User: A methionine in a loop, flanked by a proline and a nearby aspartate, marks this site on an SRPBCC family protein from a Gammaproteobacteria bacterium. How does a minibinder meet it?

Target: MQSIRLEQELACPASAVWEIVSDVCRSDWVPMVDAIALDGDVRSFEMAGVGSIQERILEVDHDALRLRYSAISTPANIEHHLATICIVPDGDSCVLQWTTEIAPDQYADTVRGGMQLSIAELRKVLEP

Starting binder: MKFPEDEFFYLFLAAYIVRKVQNNENIEDVKYFVKDEEQIEKVEYYMKENGVSEEIVELVMEKLRKILQ

Predicted structure:
Amino acid sequence: MQSIRLEQELACPASAVWEIVSDVCRSDWVPMVDAIALDGDVRSFEMAGVGSIQERILEVDHDALRLRYSAISTPANIEHHLATICIVPDGDSCVLQWTTEIAPDQYADTVRGGMQLSIAELRKVLEP
Amino acid sequence: MKFPEDEFFYLFLAAYIVRKVQNNENIEDVKYFVKDEEQIEKVEYYMKENGVSEEIVELVMEKLRKILQ
Repeated sequence: MQSIRLEQELACPASAVWEIVSDVCRSDWVPMVDAIALDGDVRSFEMAGVGSIQERILEVDHDALRLRYSAISTPANIEHHLATICIVPDGDSCVLQWTTEIAPDQYADTVRGGMQLSIAELRKVLEP
Repeated sequence: MKFPEDEFFYLFLAAYIVRKVQNNENIEDVKYFVKDEEQIEKVEYYMKENGVSEEIVELVMEKLRKILQ
């Protein structure tokens, strides 16, 4: 198992970033995903080039600005996946903190790459 | 096969790049993941494996090599 941690400083208020991140069906910042369907606490989507994915939303804390979710169905044989996104306010700016636990270790580079591309897309959505 | 075992990432990256190019979107962000000819060849390999047309493959390869300049 590996734990991947990314931090990204964003030149916008934490509330602007949280509005996007907390909308768990919003796909315009998720690479290769055109639509996300939510049924209860499970979101489902097709990721082009990868396949069908289901994730359980474990926590949406609007006070702590924290989202936690876990992949429960993927095309790969994932043994463990737990992701946490926190938005930390810093005046008119903020820091996005993204941690993902992943097992087996062979998927770590893929998960890190996907997280990095997602941050790049998020920055574009924030700065049209 | 001369490409490494992390095929899921390069399958994903190849699909990402093709979609951006087909939508006339820039791919400048890709320079963080594709920094040399070996990595460009991995992207090319997975585009071809996924049945991407020769025309699109050539366009993507042209854009990627330009980014490395």

Reply: The binder's first helix lays F12, Y16 and R19 against that methionine, the target's M32, while its second helix faces the target helix carrying L117. All structures and outcomes here are computed predictions, with nothing measured experimentally. Each step changes the template, the best binder so far.

User: What does F12Y do to the binder?

Reply: It makes a poorer predicted binder. F12 nestles among the target's P31, M32, M47, V50 and L117, whereas the tyrosine variant has no reliable pose. A hydroxyl may be unwelcome in such nonpolar surroundings.

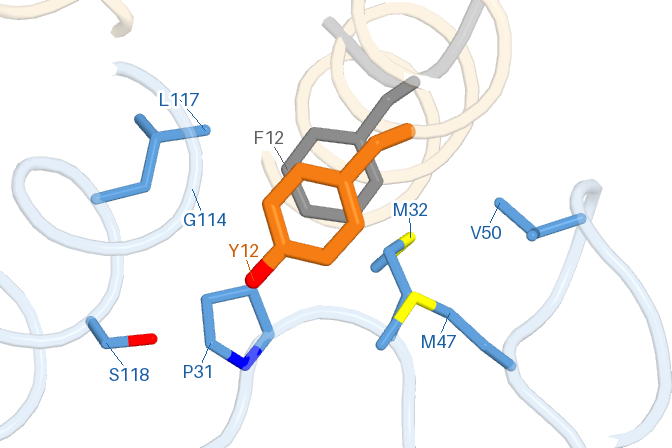
F12Y near target M32, M47 and L117, with the old side chain gray, the new one orange and target residues blue. Throughout, dashed lines are the polar contacts of just the one model drawn; the discussion ignores those that don't recur across predictions.

User: And F12M?

Reply: A predicted loss, again with uncertain placement. Methionine is nonpolar too, so the ring's flat, rigid shape may matter.

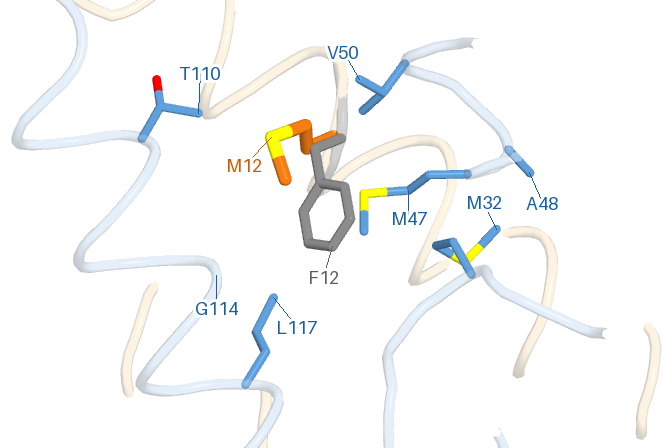
F12M, laid onto the template's pose, near target M32, M47 and V50.

User: What about F9V/F12Y?

Reply: The pair is expected to reduce affinity. Binder F9 rests on target T110 and G113, but the variant cannot be placed confidently. F12Y is unfavorable alone, so this says little about valine.

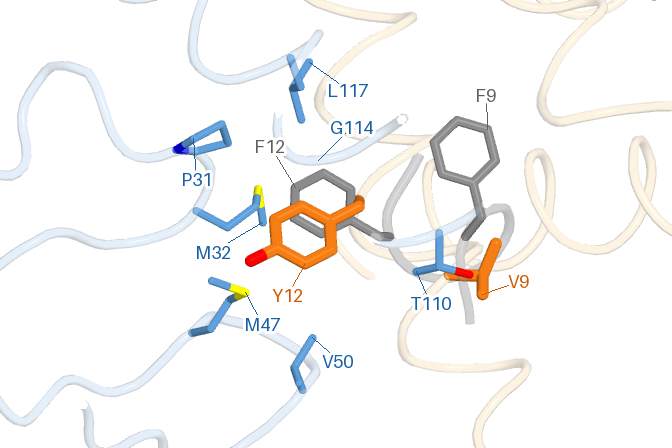
F9V/F12Y near target M32, V50 and T110.

User: How does D6H/Y16I/D29T fare?

Reply: It is a poorer predicted binder, with no dependable pose. In the template, D6 grazes target T110, Y16 covers P31, M32 and L117 and hydrogen-bonds to E121, and D29 pairs with K124. No single change can be blamed.

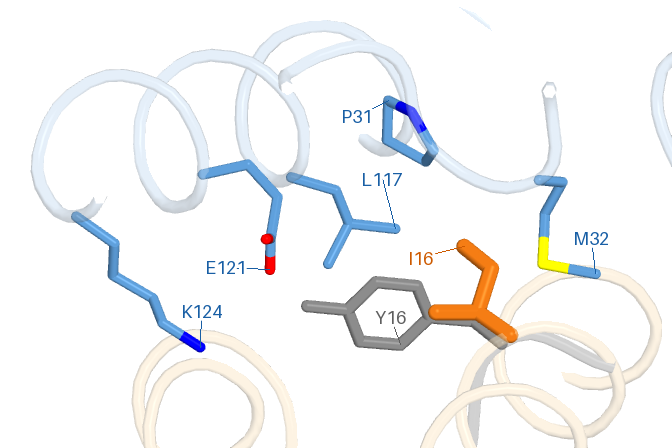
Y16I near target M32, L117 and E121.

User: And R19Y/D29K?

Reply: Predicted binding is about level, so the template stays. Tyrosine trades the salt bridge to target D34 for a hydrogen bond and adds packing on A48. Lysine gives up the pairing with target K124 but ends a like-charge approach to E121. These effects may cancel.

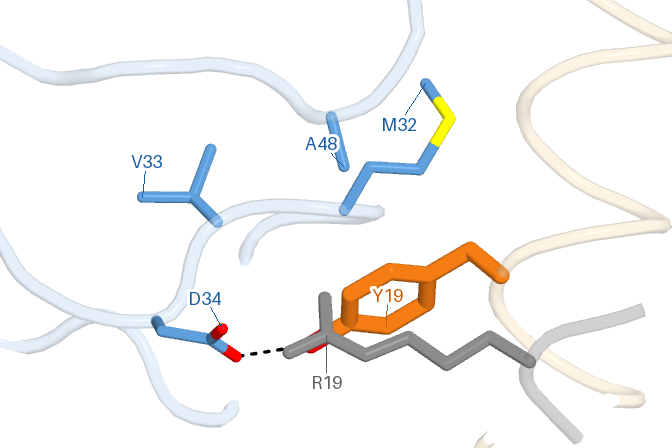
R19Y near target M32, D34 and A48.

User: What does E5A do?

Reply: It brings a predicted gain and enters the template. The glutamate has no lasting target contact, whereas alanine, on the first helix, sits against target Q106 and Y107. Its small size may let the neighboring loop approach: binder F3 now makes backbone hydrogen bonds to target P75 and Y107.

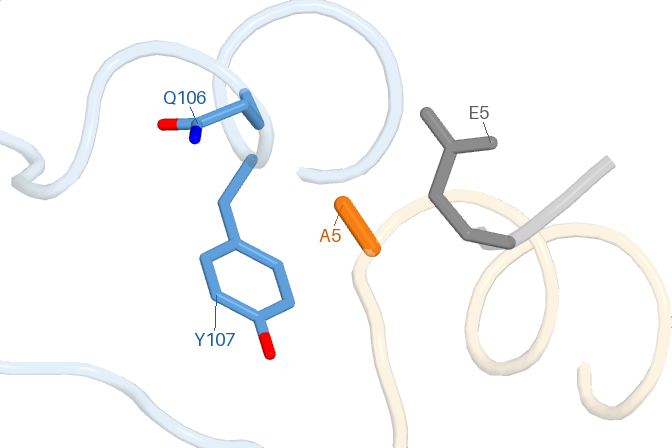
E5A near target Q106 and Y107, with the old binder laid onto the new pose.

User: What about F3M/L11S?

Reply: This better predicted binder becomes the template. M3 keeps the loop's hydrogen bonds and packing on target P75, while S11, like the leucine, only brushes target G49. The contacts don't explain the gain.

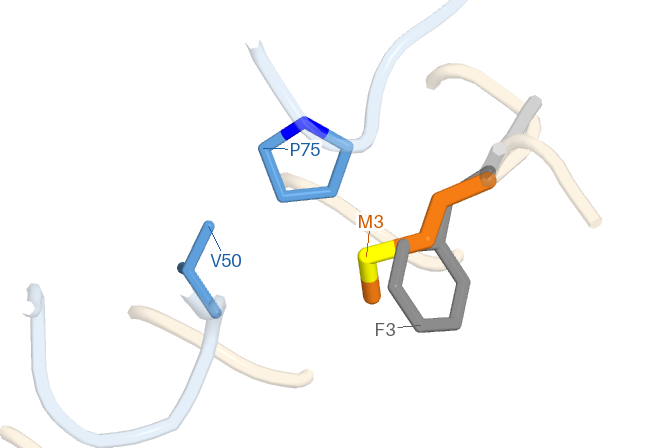
F3M near target V50 and P75.

User: And Y16P?

Reply: A large predicted loss, with no trustworthy pose. Proline removes the ring lying on target M32 and L117 and the hydroxyl reaching E121. Lacking a backbone NH, it probably also distorts the first helix.

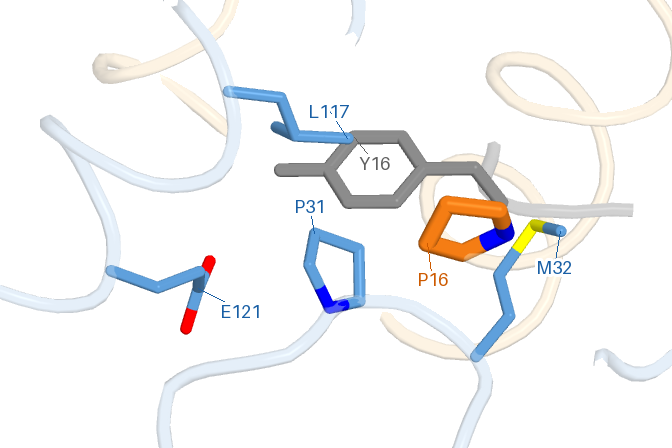
Y16P near target M32, L117 and E121.

User: How about S11L/R19K?

Reply: That is expected to reduce affinity sharply. Yet lysine retains the contact with target M32 and the salt bridge to D34, and leucine still skims G49. The contacts offer no explanation, and either change could be responsible.

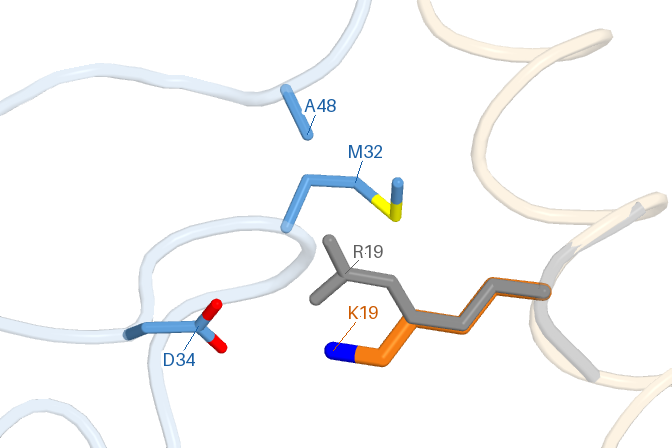
R19K near target M32, D34 and A48.

User: What happens with F12Q?

Reply: It gives a much poorer predicted binder. Glutamine keeps target M47 and V50 but loses P31, M32 and L117. A polar amide seems ill suited to replace the ring in this hydrophobic pocket.

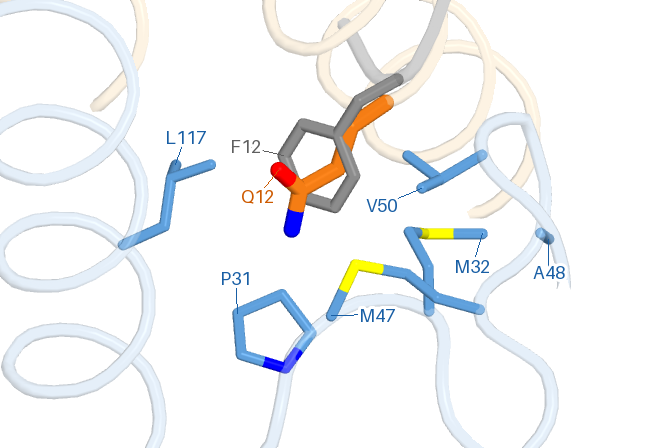
F12Q near target M32, M47, V50 and L117.

User: And F12V?

Reply: The predicted loss is large. Of the phenylalanine's target partners, only V50 remains. Valine is hydrophobic but apparently too short to span the pocket.

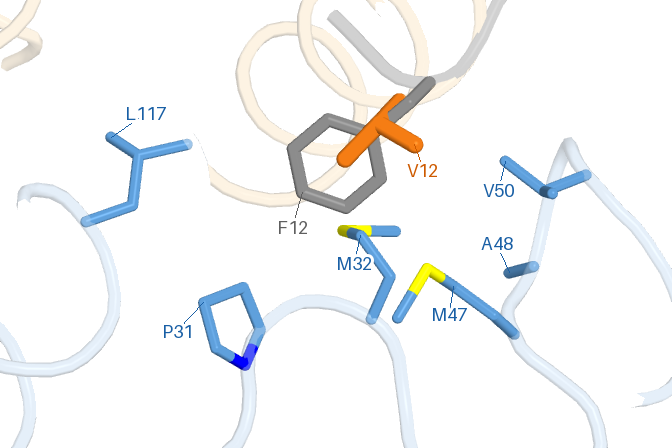
F12V near target M32, M47, V50 and L117.

User: What of K2Q/Y16H/D29F?

Reply: Together they make a far poorer predicted binder. K2 hydrogen-bonds to the backbone of target T74 and lies along P75, A76 and N77; glutamine makes only glancing contacts, and binder M3 loses its hydrogen bond to P75. H16 keeps the packing but not the bond to target E121, while F29 reaches L117. A loosened binder loop is one possible cause.

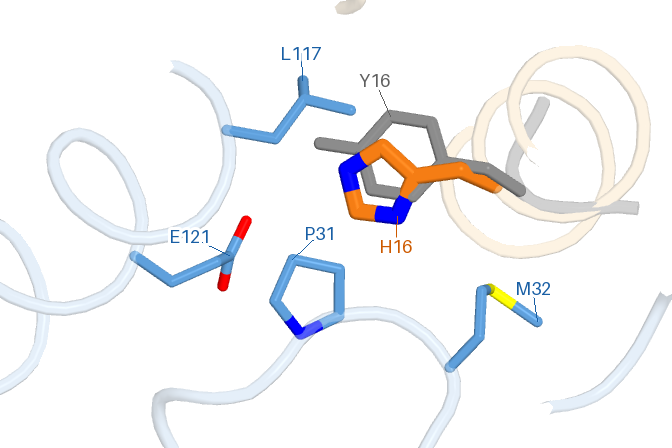
Y16H near target P31, M32, L117 and E121.

User: And K20E/D29I?

Reply: Predicted affinity is essentially unchanged, and the template stands. K20 pairs with target E121 while lying near K124; glutamate simply swaps the attraction and the repulsion. Isoleucine adds packing on target L117, with no net benefit for the pair.

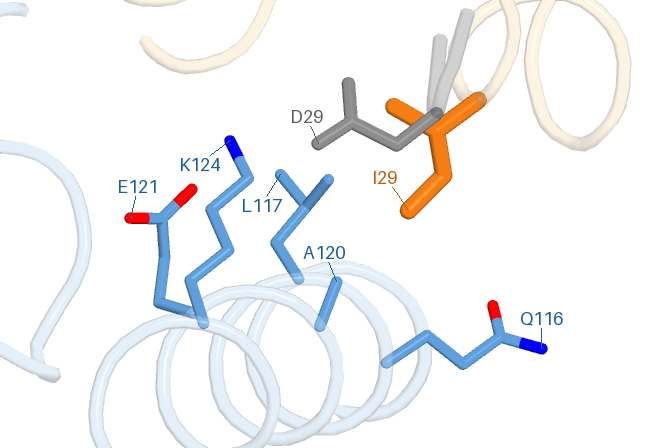
D29I near target L117, E121 and K124.

User: What does R19M do?

Reply: It is expected to reduce affinity greatly. Methionine still touches target M32 but cannot form the salt bridge with D34. Since tyrosine hydrogen-bonds there in a neutral step, D34 may need a polar partner, though the lysine variant suggests that this does not guarantee a good result.

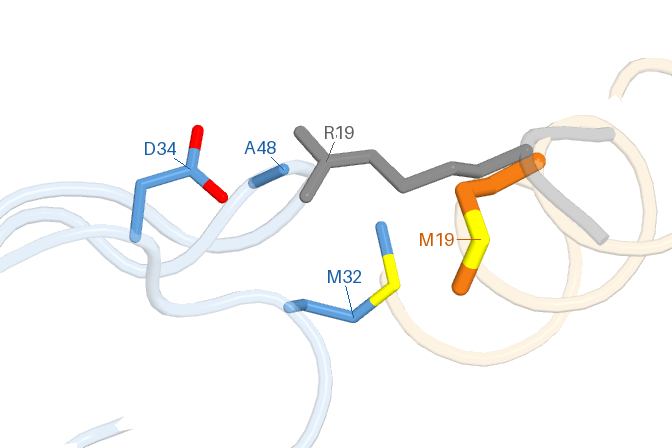
R19M near target M32, D34 and A48.

User: How does M3Y fare?

Reply: A predicted loss follows. Tyrosine keeps the backbone hydrogen bond to target Y107 but loses both packing and hydrogen bonding with P75. Phenylalanine makes those contacts, so the hydroxyl may be the obstacle.

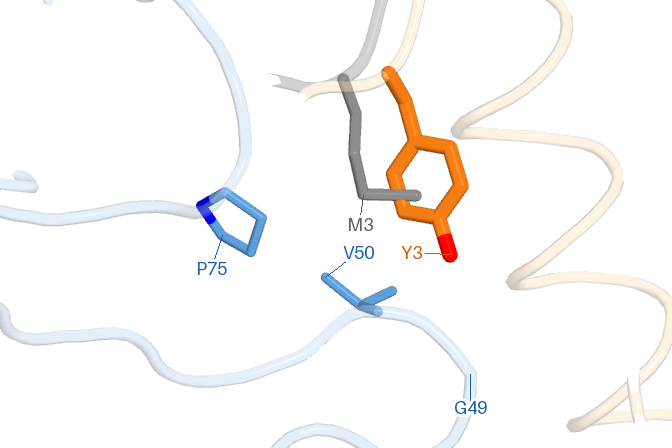
M3Y near target G49, V50 and P75.

User: What about P4Y/Y16L/F33N?

Reply: The result is a poorer predicted binder. Position 4 still just grazes target Y107. Leucine loses target P31 and E121, and asparagine, on the second helix, loses Q116 and L117. Thinner hydrophobic cover is a plausible cause, though the changes are not separated.

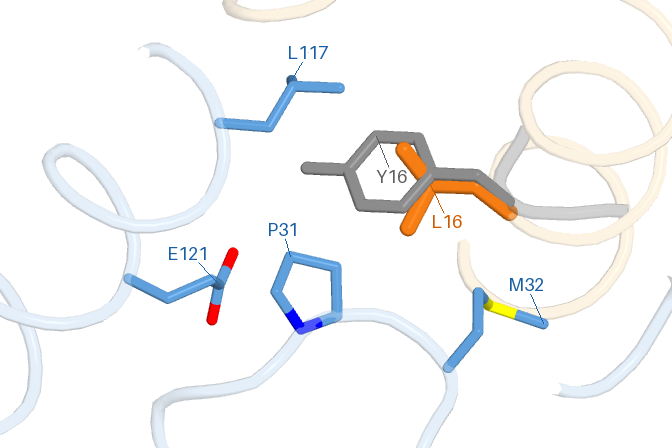
Y16L near target P31, M32, L117 and E121.

User: And F9K?

Reply: A large predicted gain makes this the template. Lysine packs on target T110 as phenylalanine does, while binder F8 gains target Y107, S11 hydrogen-bonds to the G49 backbone, and Y32 reaches Q116. F12 and Y16 lose target P31. A flexible, polar side chain may let the binder settle better, but the local contact doesn't explain so large an effect.

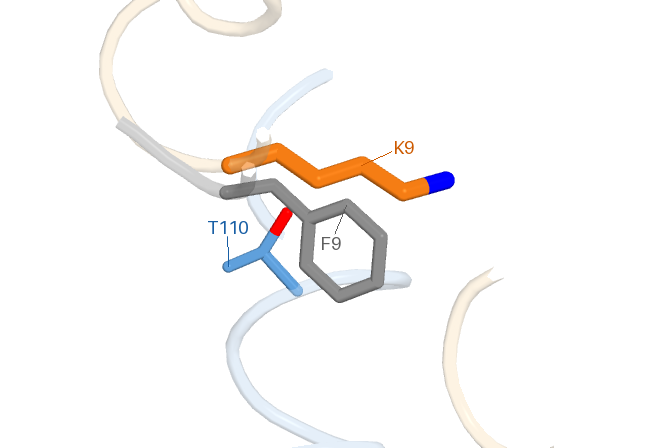
F9K beside target T110.

User: What does K9R/D29L/Y32L do?

Reply: It is expected to enhance affinity and is carried forward. Arginine adds a hydrogen bond to target T110. L29 packs on target L117 without putting a negative charge near E121, and L32 keeps Q116 while releasing L117. Binder F12 also regains target P31. The credit belongs to the combination.

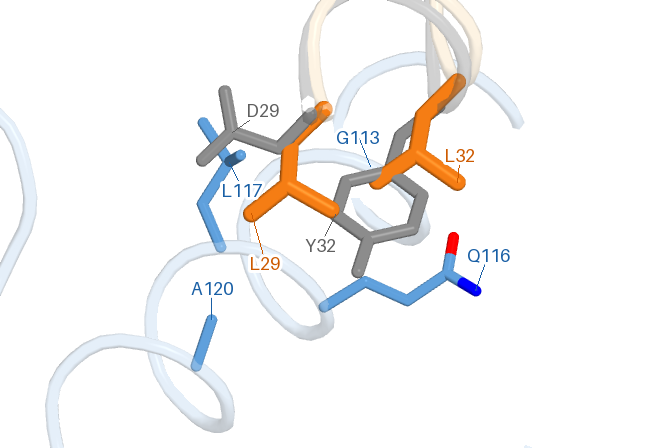
D29L/Y32L near target Q116, L117 and A120.

User: And R9H/Y16F?

Reply: This is a poorer predicted binder. Histidine keeps the hydrogen bond to target T110 and adds D109, and phenylalanine packs on M32 and L117 like tyrosine. Elsewhere, binder M3 loses target V50 and S11 its bond to G49, which may account for the loss.

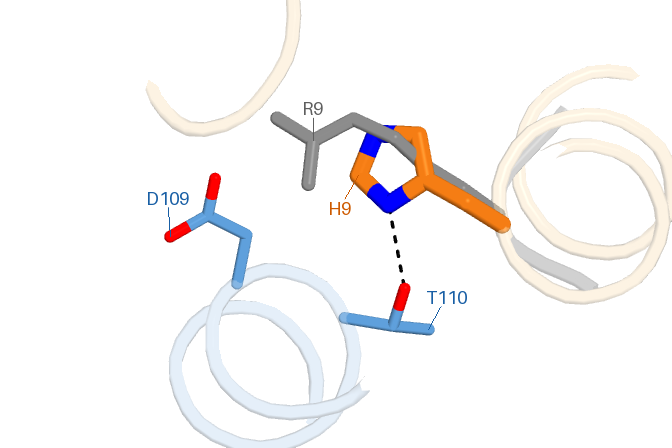
R9H near target D109 and T110.

User: Which design is best overall?

Reply: The template carrying F3M/E5A/F9R/L11S/D29L/Y32L, a far better predicted binder than the start, with a confidently modelled interface.

Its sequence: MKMPADEFRYSFLAAYIVRKVQNNENIELVKLFVKDEEQIEKVEYYMKENGVSEEIVELVMEKLRKILQ

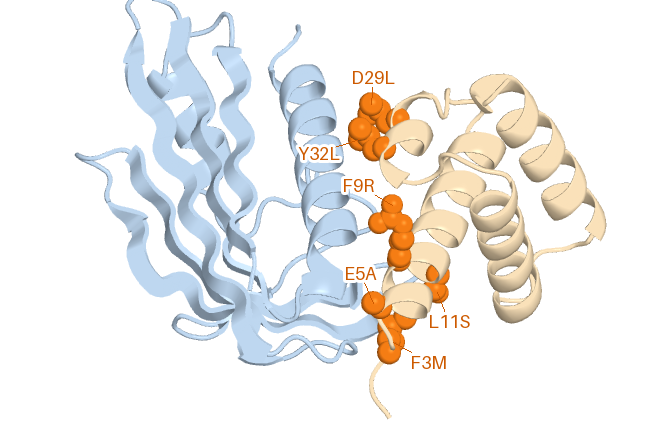
The final complex, target pale blue and binder pale orange, with side chains that differ from the start as orange spheres.

User: What does this target want from a binder?

Reply: The predictions favor phenylalanine at binder position 12, filling the pocket of target P31, M32, M47, V50 and L117, and arginine at 19, pairing with target D34. They favor a small residue at 5 against target Q106 and Y107, with K2 and M3 lying along the target's P75 loop. At 9 they prefer a long, basic side chain beside target T110.

With less certainty, since the evidence comes mostly from combined changes, they favor serine at 11, tyrosine at 16, and hydrophobic residues at 29, 32 and 33 along the target helix bearing Q116 and L117. They disfavor smaller, polar or flexible replacements at 12, tyrosine at 3, proline at 16, and a purely nonpolar side chain facing target D34.